Target, a PaaI family thioesterase from an Alphaproteobacteria bacterium: MSDAKNTNVPADFPAAFEISDPIDPLETLTGPFYMRTGGPIGEIYLLAEAKHCNTGGSIHGGLLMTMADMALCAACRDGLEGERAITVSLNSEFLSAGFEGDFIVAKAELTRRGRSMAFARCLITAGEKSILSASAVTKRVPRT

Starting antibody Fv: VH: EVQLVESGGGLVQPGGSLRLSCAASGFTLSLYPIHWVRQAPGKGLEWVAAINDALRLIYYADSVKGRFTISADTSKNTAYLQMNSLRAEDTAVYYCSRQGKDGGLYVWGQGTLVTVSS VL: DIQMTQSPSSLSASVGDRVTITCRASQDISSYLAWYQQKPGKAPKLLIYSASTLHSGVPSRFSGSRSGTDFTLTISSLQPEDFATYYCQQGYKWPVTFGQGTKVEIK

Here is the predicted structure of the unmutated complex.
């Protein structure tokens, strides 16, 4: 009750959410990253903590790019159970700073899926503030 | 092995206070939603409160709002339910449980009995 | 809050019978429904999650199904150890909510 008012996490955020699964070692080290169970693929959540920030107190650009890559790859492989998405290129623009305590949302969407490649874009926000925009090209690879 | 163990139940007078503990082993408690669910003698299951400590999300049943406080201590890997202004209708076995990815409650403790009577 | 209406409140059946318990949600909850078995003096035990997926170690005579907001737990051939109370629970959003329970008695 009182603890909830000290967070930027939306009050109506659904209960059916989880730590990103499967969890890569980098995601374990840099997370916890969350996604909604049964929600939009390519939507990743993080409550920023001190460990996510540079010495100046803003969220590290590398952390934001990690989050974007996760979201972009998820969008690119959506509906493709037997495949992995391998990032070929990722381009980003850092629009404004995020800070400790921000609830960060990365939303990626597929723009095109070809025979061997997929294309997606992503926006990372804190509330209404846009923090990073990105686009990616991924290669479609069989999961082995 | 993933386990939850409740403790802190007992007999208390109306208006009194009690703190329940839910000690977790085999996983990092603060990363998963933890629920308190109670069951009055001979009655069904009633949800009480939930916390996701990593997201600082807390939710209470209307019947306990303002009287109960859920919290977590990462250093002890333990969740707590502080119960104040206790009433006879709070008499129940209290379970803590870990929520899974589909909102189901996968891991349950054995429960701790709280009896509120004069 | 999402209401879960469970029926029947109790039933009696013989060993070997097919038993069906139903649960209706007051709104769409997708497939976010769990079924629990609880024996006297014990914590609830998860049987079914995601409406139809058997939890590890649960006998195959248990099954779950969904039709819209109506959910069904079926025991295909009742065994003596299935004497218990069964609960449904929606996990779609907080607060999670339970049905009132169904007591299954062996004749």
């Amino acid at each position: 009750m009182s603890d909830a008012k000290n967070t930027n996490v939306p009050a109506d955020f659904p209960a059916a959410f989880e730590i990103s699964d499967p969890i890569d070692p980098l995601e374990t080290l840099t997370g916890p990253f969350y996604m909604r169970t049964g929600g939009p693929i390519g939507e990743i959540y993080l409550l920023a903590e001190a460990k996510h920030c540079n010495t100046g107190g803003s969220i590290h650009g590398g952390l934001l790019m990690t989050m974007a890559d996760m979201a972009l790859c998820a969008a690119c492989r959506d509906g493709l159970e037997g495949e992995r998405a391998i990032t070929v290129s990722l381009n980003s623009e850092f629009l404004s700073a995020g800070f400790e305590g921000d609830f960060i949302v990365a939303k990626a969407e597929l723009t095109r899926r070809g025979r061997s490649m997929a294309f997606a874009r992503c926006l990372i926000t804190a509330g209404e503030k846009s923090i990073l925009s990105a686009s990616a090209v991924t290669k479609r690879v069989p999961r082995t | 092995e993933v386990q939850l163990v409740e403790s802190g139940g007992g007999l208390v007078q109306p208006g009194g206070s009690l703190r329940l503990s839910c000690a977790a082993s085999g996983f990092t408690l603060s990363l998963y939603p933890i629920h308190w669910v109670r069951q009055a003698p001979g009655k069904g299951l009633e949800w009480v409160a939930a916390i996701n400590d990593a997201l600082r999300l807390i939710y209470y049943a209307d019947s306990v709002k303002g009287r109960f406080t859920i919290s977590a201590d990462t250093s002890k890997n333990t969740a707590y339910l502080q119960m104040n202004s206790l009433r006879a209708e709070d008499t129940a076995v209290y379970y803590c449980s870990r929520q899974g990815k589909d909102g189901g409650l996968y891991v349950w403790g054995q429960g701790t009995l709280v009896t509120v009577s004069s | 809050d999402i209401q879960m209406t469970q029926s029947p409140s109790s039933l009696s059946a013989s060993v070997g019978d097919r038993v069906t318990i139903t649960c209706r949600a007051s709104q769409d909850i997708s497939s976010y429904l769990a079924w629990y078995q609880q024996k006297p003096g014990k914590a609830p035990k998860l049987l079914i999650y995601s409406a139809s997926t058997l939890h590890s170690g649960v006998p195959s005579r248990f099954s779950g199904s969904r039709s819209g907001t109506d959910f069904t737990l079926t025991i295909s051939s009742l065994q003596p150890e299935d004497f218990a109370t069964y609960y449904c629970q929606q996990g779609y959003k907080w607060p999670v909510t339970f049905g009132q329970g169904t007591k299954v008695e062996i004749k």

The site combines target strand residues, including F17, I19, Y34 and L47, with loop residues such as V9, A15, P32 and T37. The heavy CDRs cover most of it, while the light chain meets A15 and T37. Numbering is sequential along each chain, and antibody residues are marked heavy or light.

All structures and effects on binding here come from computation, not experiment. Each variant is built on the parent, the best design so far, and its replacements are dropped unless it becomes the new parent.

According to the structural model, heavy N52Q + R56I decreases binding. In the parent's CDR-H2, heavy N52 grazes target F17 and Y34, and heavy R56 rests against target L47. The variant cannot be placed reliably, so the contacts do not explain the loss.

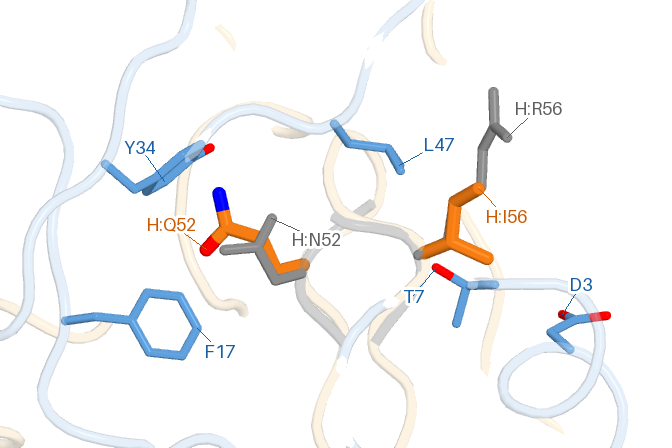
Heavy N52Q + R56I laid onto the parent's pose near target F17, Y34 and L47, with old side chains gray, new ones orange and target residues blue. Throughout, dashed lines are the polar contacts of just the one model drawn; the description keeps to bonds found in a majority of the models.

Computationally, heavy Y32L + L57Y binds less favorably than the parent. Heavy Y32 in CDR-H1 originally lies against target I19, and heavy L57 in CDR-H2 against target V9. Exchanging aromatic and aliphatic shapes may disturb either fit, but the new pose is uncertain.

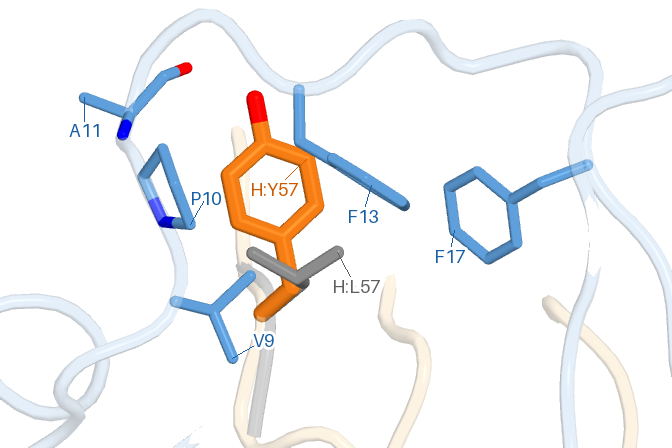
Heavy L57Y laid onto the parent's pose near target V9, F13 and F17.

Introducing heavy I58S + light K93Y lowers predicted affinity. Both original residues are peripheral, with heavy I58 brushing target D3 and A4, and light K93 brushing target A15. No dependable pose emerges, and such faint contacts offer little explanation.

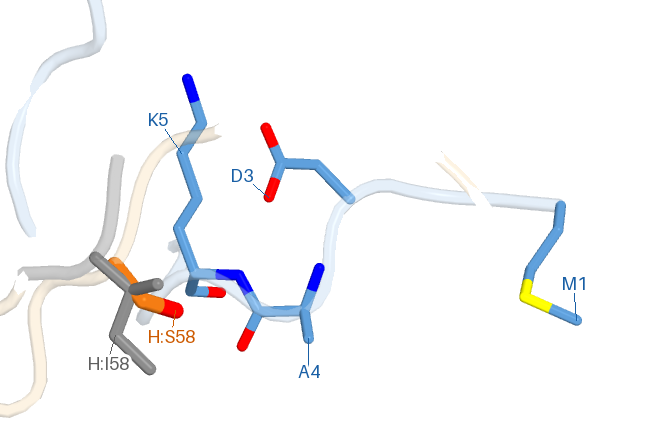
Heavy I58S beside target M1, D3, A4 and K5.

By the model's reckoning, light Y92R + W94R is a weaker binder than the parent. In CDR-L3, light Y92 skims target P14, A15 and A16, while light W94 sits against target A15. This nonpolar stretch plausibly suits rings better than positive charges, though the variant's placement is unresolved.

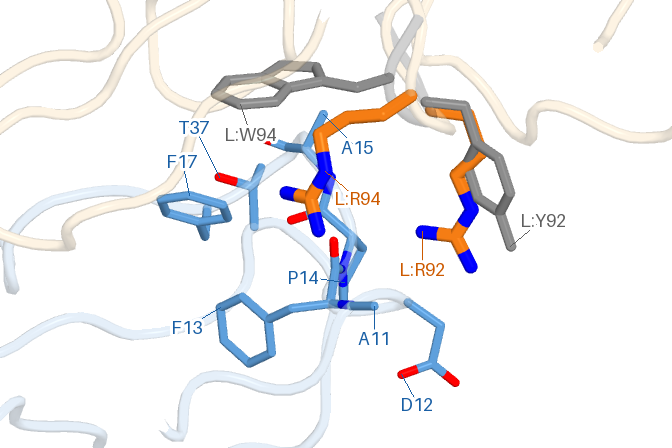
Light Y92R + W94R laid onto the parent's pose near target P14 and A15.

Carrying heavy R56N + light Y32I, the antibody forms a weaker predicted interaction. Asparagine shortens the side chain lying against target L47. Isoleucine removes the CDR-L1 tyrosine that contacts target T37 and hydrogen-bonds to its backbone. With no trustworthy pose, neither replacement can be singled out.

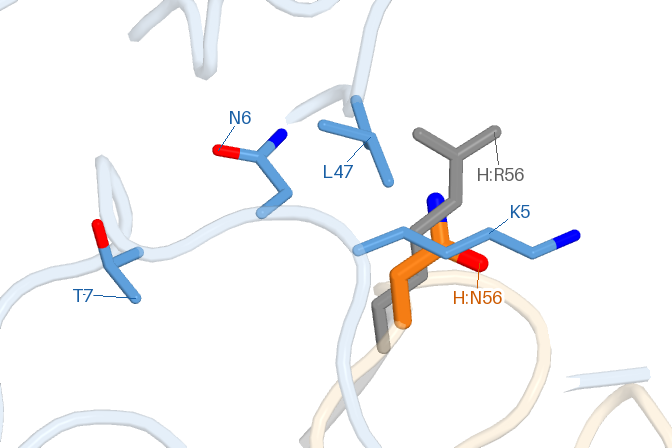
Heavy R56N near target K5, N6, T7 and L47.

Heavy L57F + light Y92W shows a computed loss in affinity. Both replacements add bulk, one against target V9 and the other at the edge of target P14 to A16. Crowding is possible, but the model does not settle on an arrangement.

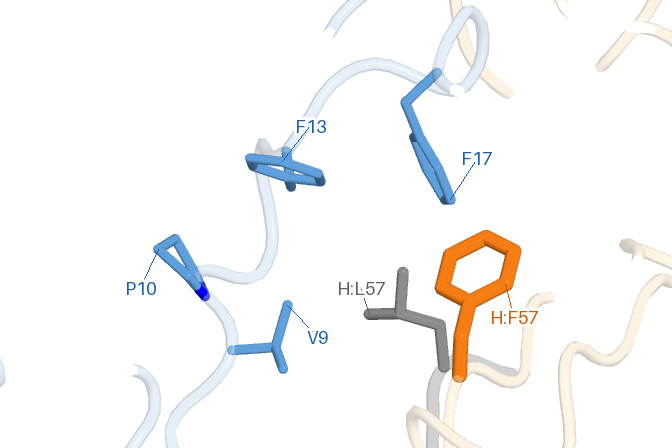
Heavy L57F laid onto the parent's pose near target V9, P10, F13 and F17.

In the model, heavy R56K + I58V decreases binding. Lysine keeps the positive charge beside target L47, and valine trims a residue that only grazes target D3 and A4. Conservative as these replacements are, the pose becomes unreliable and the cause stays unclear.

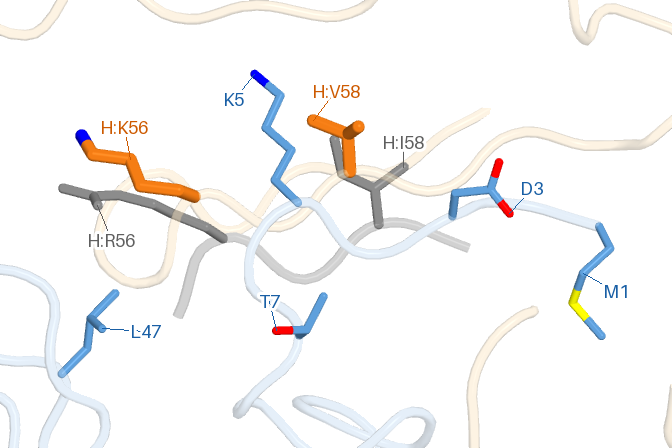
Heavy R56K + I58V near target D3, K5 and L47.

Computationally, light G91A binds far more favorably than the parent. The CDR-L3 glycine hardly reaches target A16, whereas alanine forms a backbone-to-backbone hydrogen bond with it. Alanine has less backbone freedom and may hold the loop in a shape suited to that bond.

The heavy chain's contacts shift too. Heavy N52 settles against target Y34, and heavy L55 gains target L46 and F103, while heavy K101 loses its contact with target E18 and its hydrogen bond to T37. This variant becomes the parent.

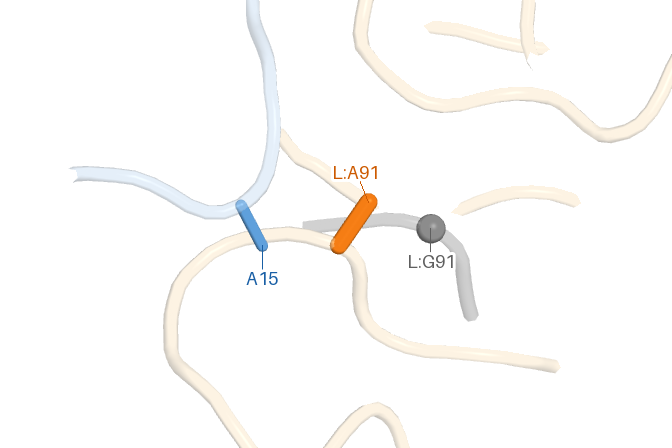
Light G91A beside target A15.

Introducing heavy I58Y leaves predicted affinity about the same. Isoleucine only brushes target D3, and tyrosine finds no consistent partner, suggesting that this side chain contributes little. The parent keeps isoleucine.

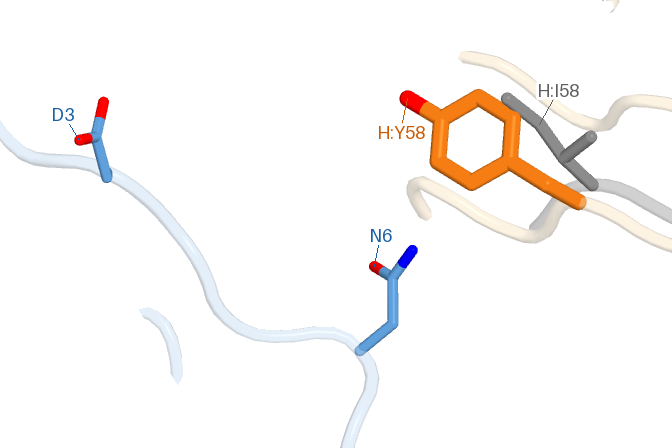
Heavy I58Y near target D3 and N6.

By the model's reckoning, heavy A54Q + light Y92D is a stronger binder than the parent. Heavy A54 contacts only target Y34. The longer glutamine keeps that contact, reaches target P32 and hydrogen-bonds to target E49. Light D92 retains the tyrosine's backbone hydrogen bond with target A15 and adds a salt bridge to target R36.

Nearby, light Y32 gains target R36 but loses its packing against T37 and a hydrogen bond to the G38 backbone, and heavy L55 leaves target L46. Either new polar pairing could account for the gain. Both replacements pass into the new parent.

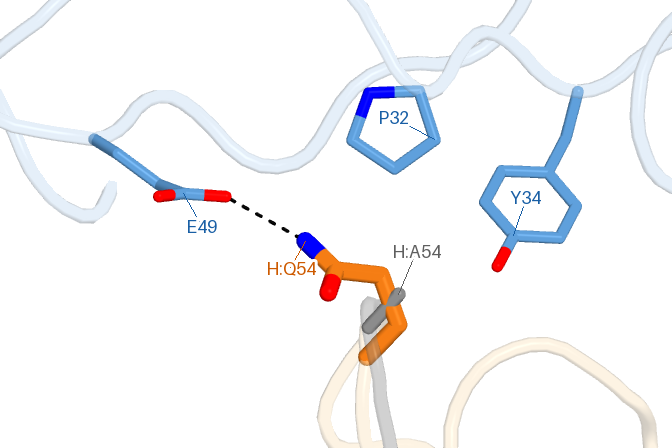
Heavy A54Q beside target P32, Y34 and E49.

Carrying heavy L55M + light K93Y, the antibody forms a weaker modelled interaction. Heavy L55 nestles among target F17, Y34 and F103. Methionine gives up F17 and extends to Y45, L46 and L47, while light position 93 remains marginal to target A15. Heavy L31 also loses target P32, although light Y32 regains packing against T37. The longer side chain may displace its neighbors, but its effect is not isolated.

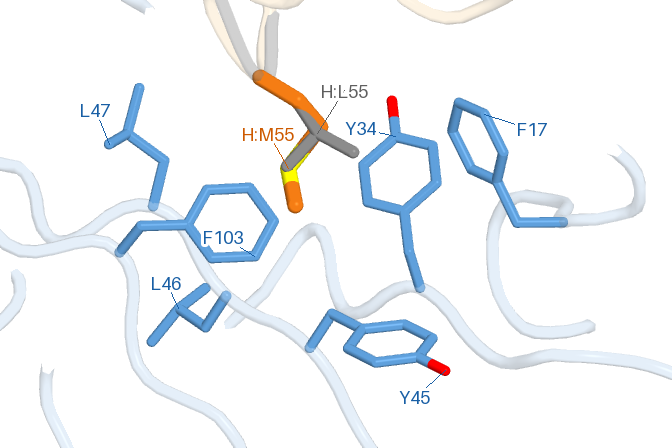
Heavy L55M among target F17, Y34, Y45, L46, L47 and F103.

Heavy D102Q + G103I shows a large computed loss in affinity. In the parent's CDR-H3, heavy D102 hydrogen-bonds to target T37, and heavy G103 just reaches target A16. A longer polar group could miss the bond, and a branched residue could strain the loop, but no credible pose is available to check either idea.

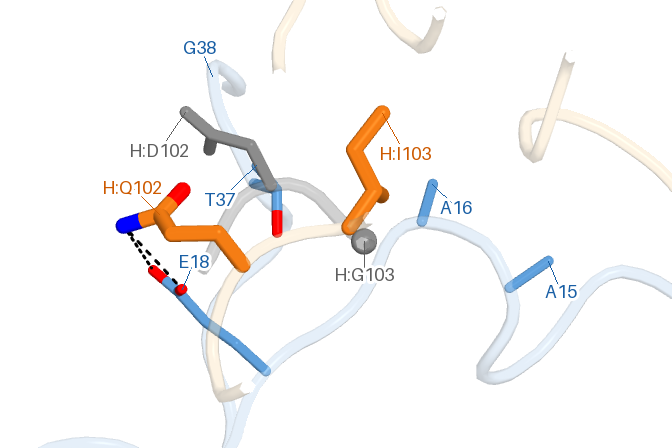
Heavy D102Q + G103I near target A16, T37 and G38.

According to the structural model, light Y32A + K93Y sharply decreases binding. Light Y32 lies against target A16 and R36 and hydrogen-bonds to the T37 backbone, whereas alanine makes no lasting contact. Light position 93 still only skims target A15. The salt bridge from light D92 to target R36 disappears, as does the contact of heavy L57 with target F17. Alanine may be too small to support this edge of the interface.

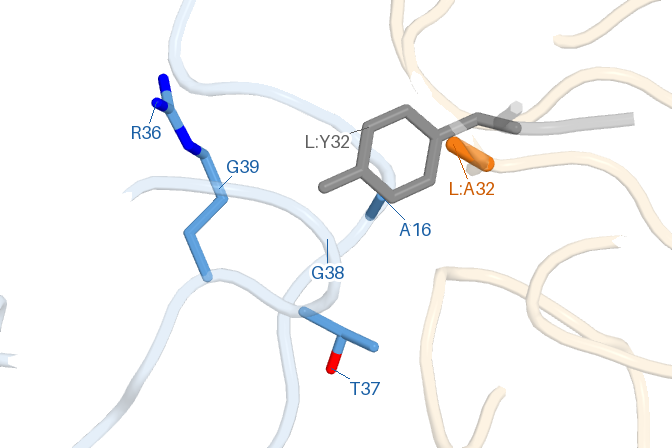
Light Y32A near target A16, R36, T37 and G38.

Computationally, heavy L57F + light Y32G binds far less favorably than the parent. Heavy L57 spans target V9, F13, F17 and F103, but phenylalanine keeps only F13 and F17. Glycine at light 32, like alanine, loses steady contact with the target. The light D92 salt bridge goes, along with a hydrogen bond from heavy Q99 to the target F17 backbone. Both replacements give up packing, so either could contribute.

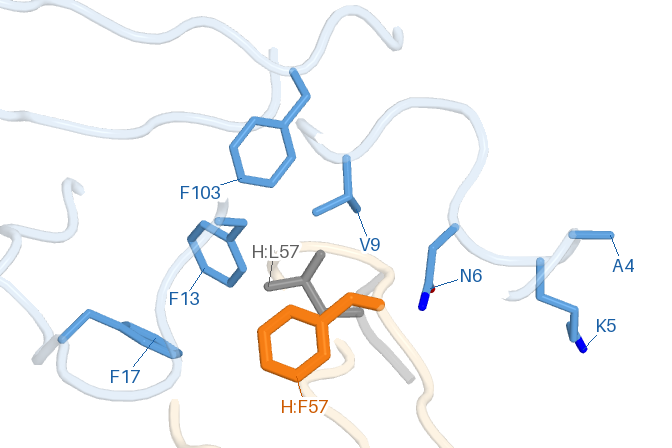
Heavy L57F near target V9, F13, F17 and F103.

Introducing heavy L31M + K101Y greatly lowers predicted affinity. Heavy L31 fits against target I19 and P32, with its backbone hydrogen-bonded to target Y34. Heavy K101 lies along target E18 in this parent, and tyrosine removes a positive charge beside that acid. The variant's position is too uncertain to show which change matters.

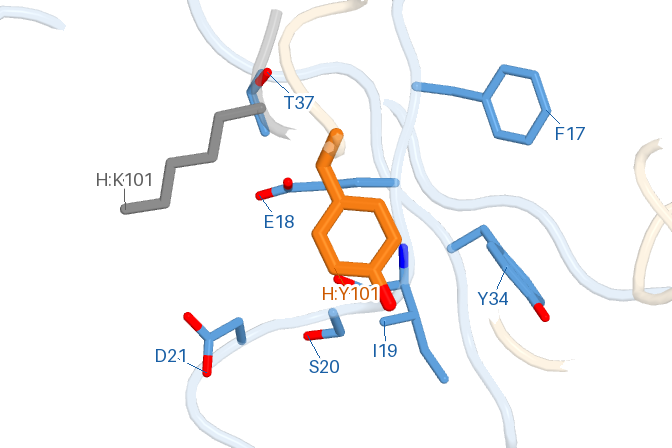
Heavy K101Y laid onto the parent's pose near target E18, I19 and T37.

By the model's reckoning, heavy N52V + light Y32I is a stronger binder than the parent. Valine keeps the asparagine's contacts with target F17 and Y34, and a nonpolar side chain plausibly suits those rings better. Light I32 trades the tyrosine's contacts with target A16, R36 and T37 for packing against G38, so it still touches the target where alanine and glycine do not.

Heavy L55 loses target F17, and the light D92 salt bridge breaks, which suggests that this bridge is dispensable. Light Y32I also appears in the earlier unfavorable pairing with heavy R56N, so its effect may depend on context, or valine may supply the gain. The pair is carried forward as the parent.

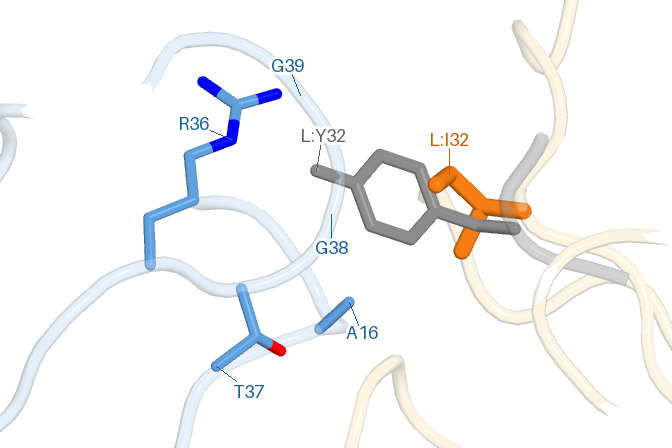
Light Y32I near target A16, R36, T37 and G38.

Carrying heavy L55Y, the antibody forms a much weaker predicted interaction. Tyrosine keeps the leucine's contacts with target Y34 and F103, adds Y45, L46 and L47, and hydrogen-bonds to the Y45 backbone. However, heavy L57 loses target F103, and heavy D102 loses its packing and backbone hydrogen bond with target T37. As with methionine, a longer reach here seems to come at the expense of the fit elsewhere.

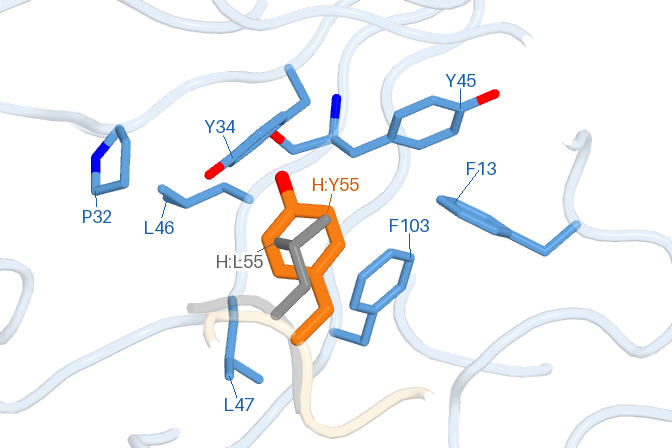
Heavy L55Y among target Y34, Y45, L46, L47 and F103.

The best design overall carries heavy N52V + A54Q and light Y32I + G91A + Y92D. It has a confidently modelled interface and is predicted to bind far better than the starting antibody.

Final sequence: VH: EVQLVESGGGLVQPGGSLRLSCAASGFTLSLYPIHWVRQAPGKGLEWVAAIVDQLRLIYYADSVKGRFTISADTSKNTAYLQMNSLRAEDTAVYYCSRQGKDGGLYVWGQGTLVTVSS VL: DIQMTQSPSSLSASVGDRVTITCRASQDISSILAWYQQKPGKAPKLLIYSASTLHSGVPSRFSGSRSGTDFTLTISSLQPEDFATYYCQQADKWPVTFGQGTKVEIK

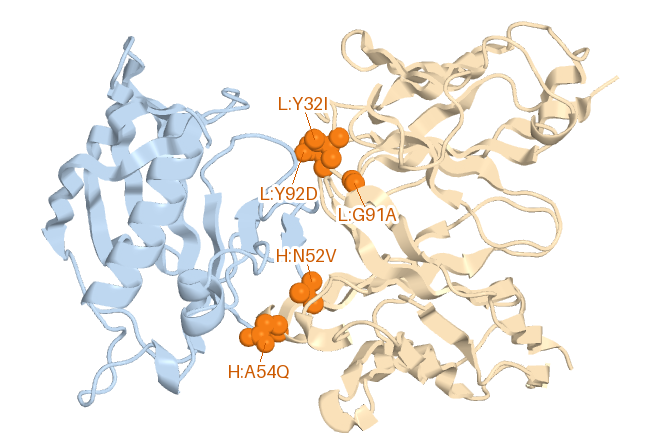
The final complex, with the target pale blue, the antibody pale orange and side chains that differ from the start as orange spheres.

Against this target, the predictions favor compact nonpolar side chains on the hydrophobic face. Heavy V52, L55 and L57 together cover target V9, F13, F17, Y34 and F103, while heavy L31, Y32 and P33 cover target F17, I19 and P32. At the border, heavy Q54 supplies an amide that reaches target E49, and heavy R56 lies against target L47.

The predictions also favor hydrogen bonds to the exposed target backbone from P14 to F17, made by light A91, D92 and W94 and heavy Q99. Alanine at light 91 is the only gain traced to a single replacement. Target T37 and G38 are met by a short polar residue at heavy 102 and a substantial side chain at light 32.

The clearest thing to avoid is extra bulk at heavy 55, even when it adds contacts. On evidence from paired replacements, the predictions also disfavor tiny residues at light 32, aromatics at heavy 57, arginines at light 92 and 94, and changes to heavy R56 or the CDR-H3 stretch from K101 to G103.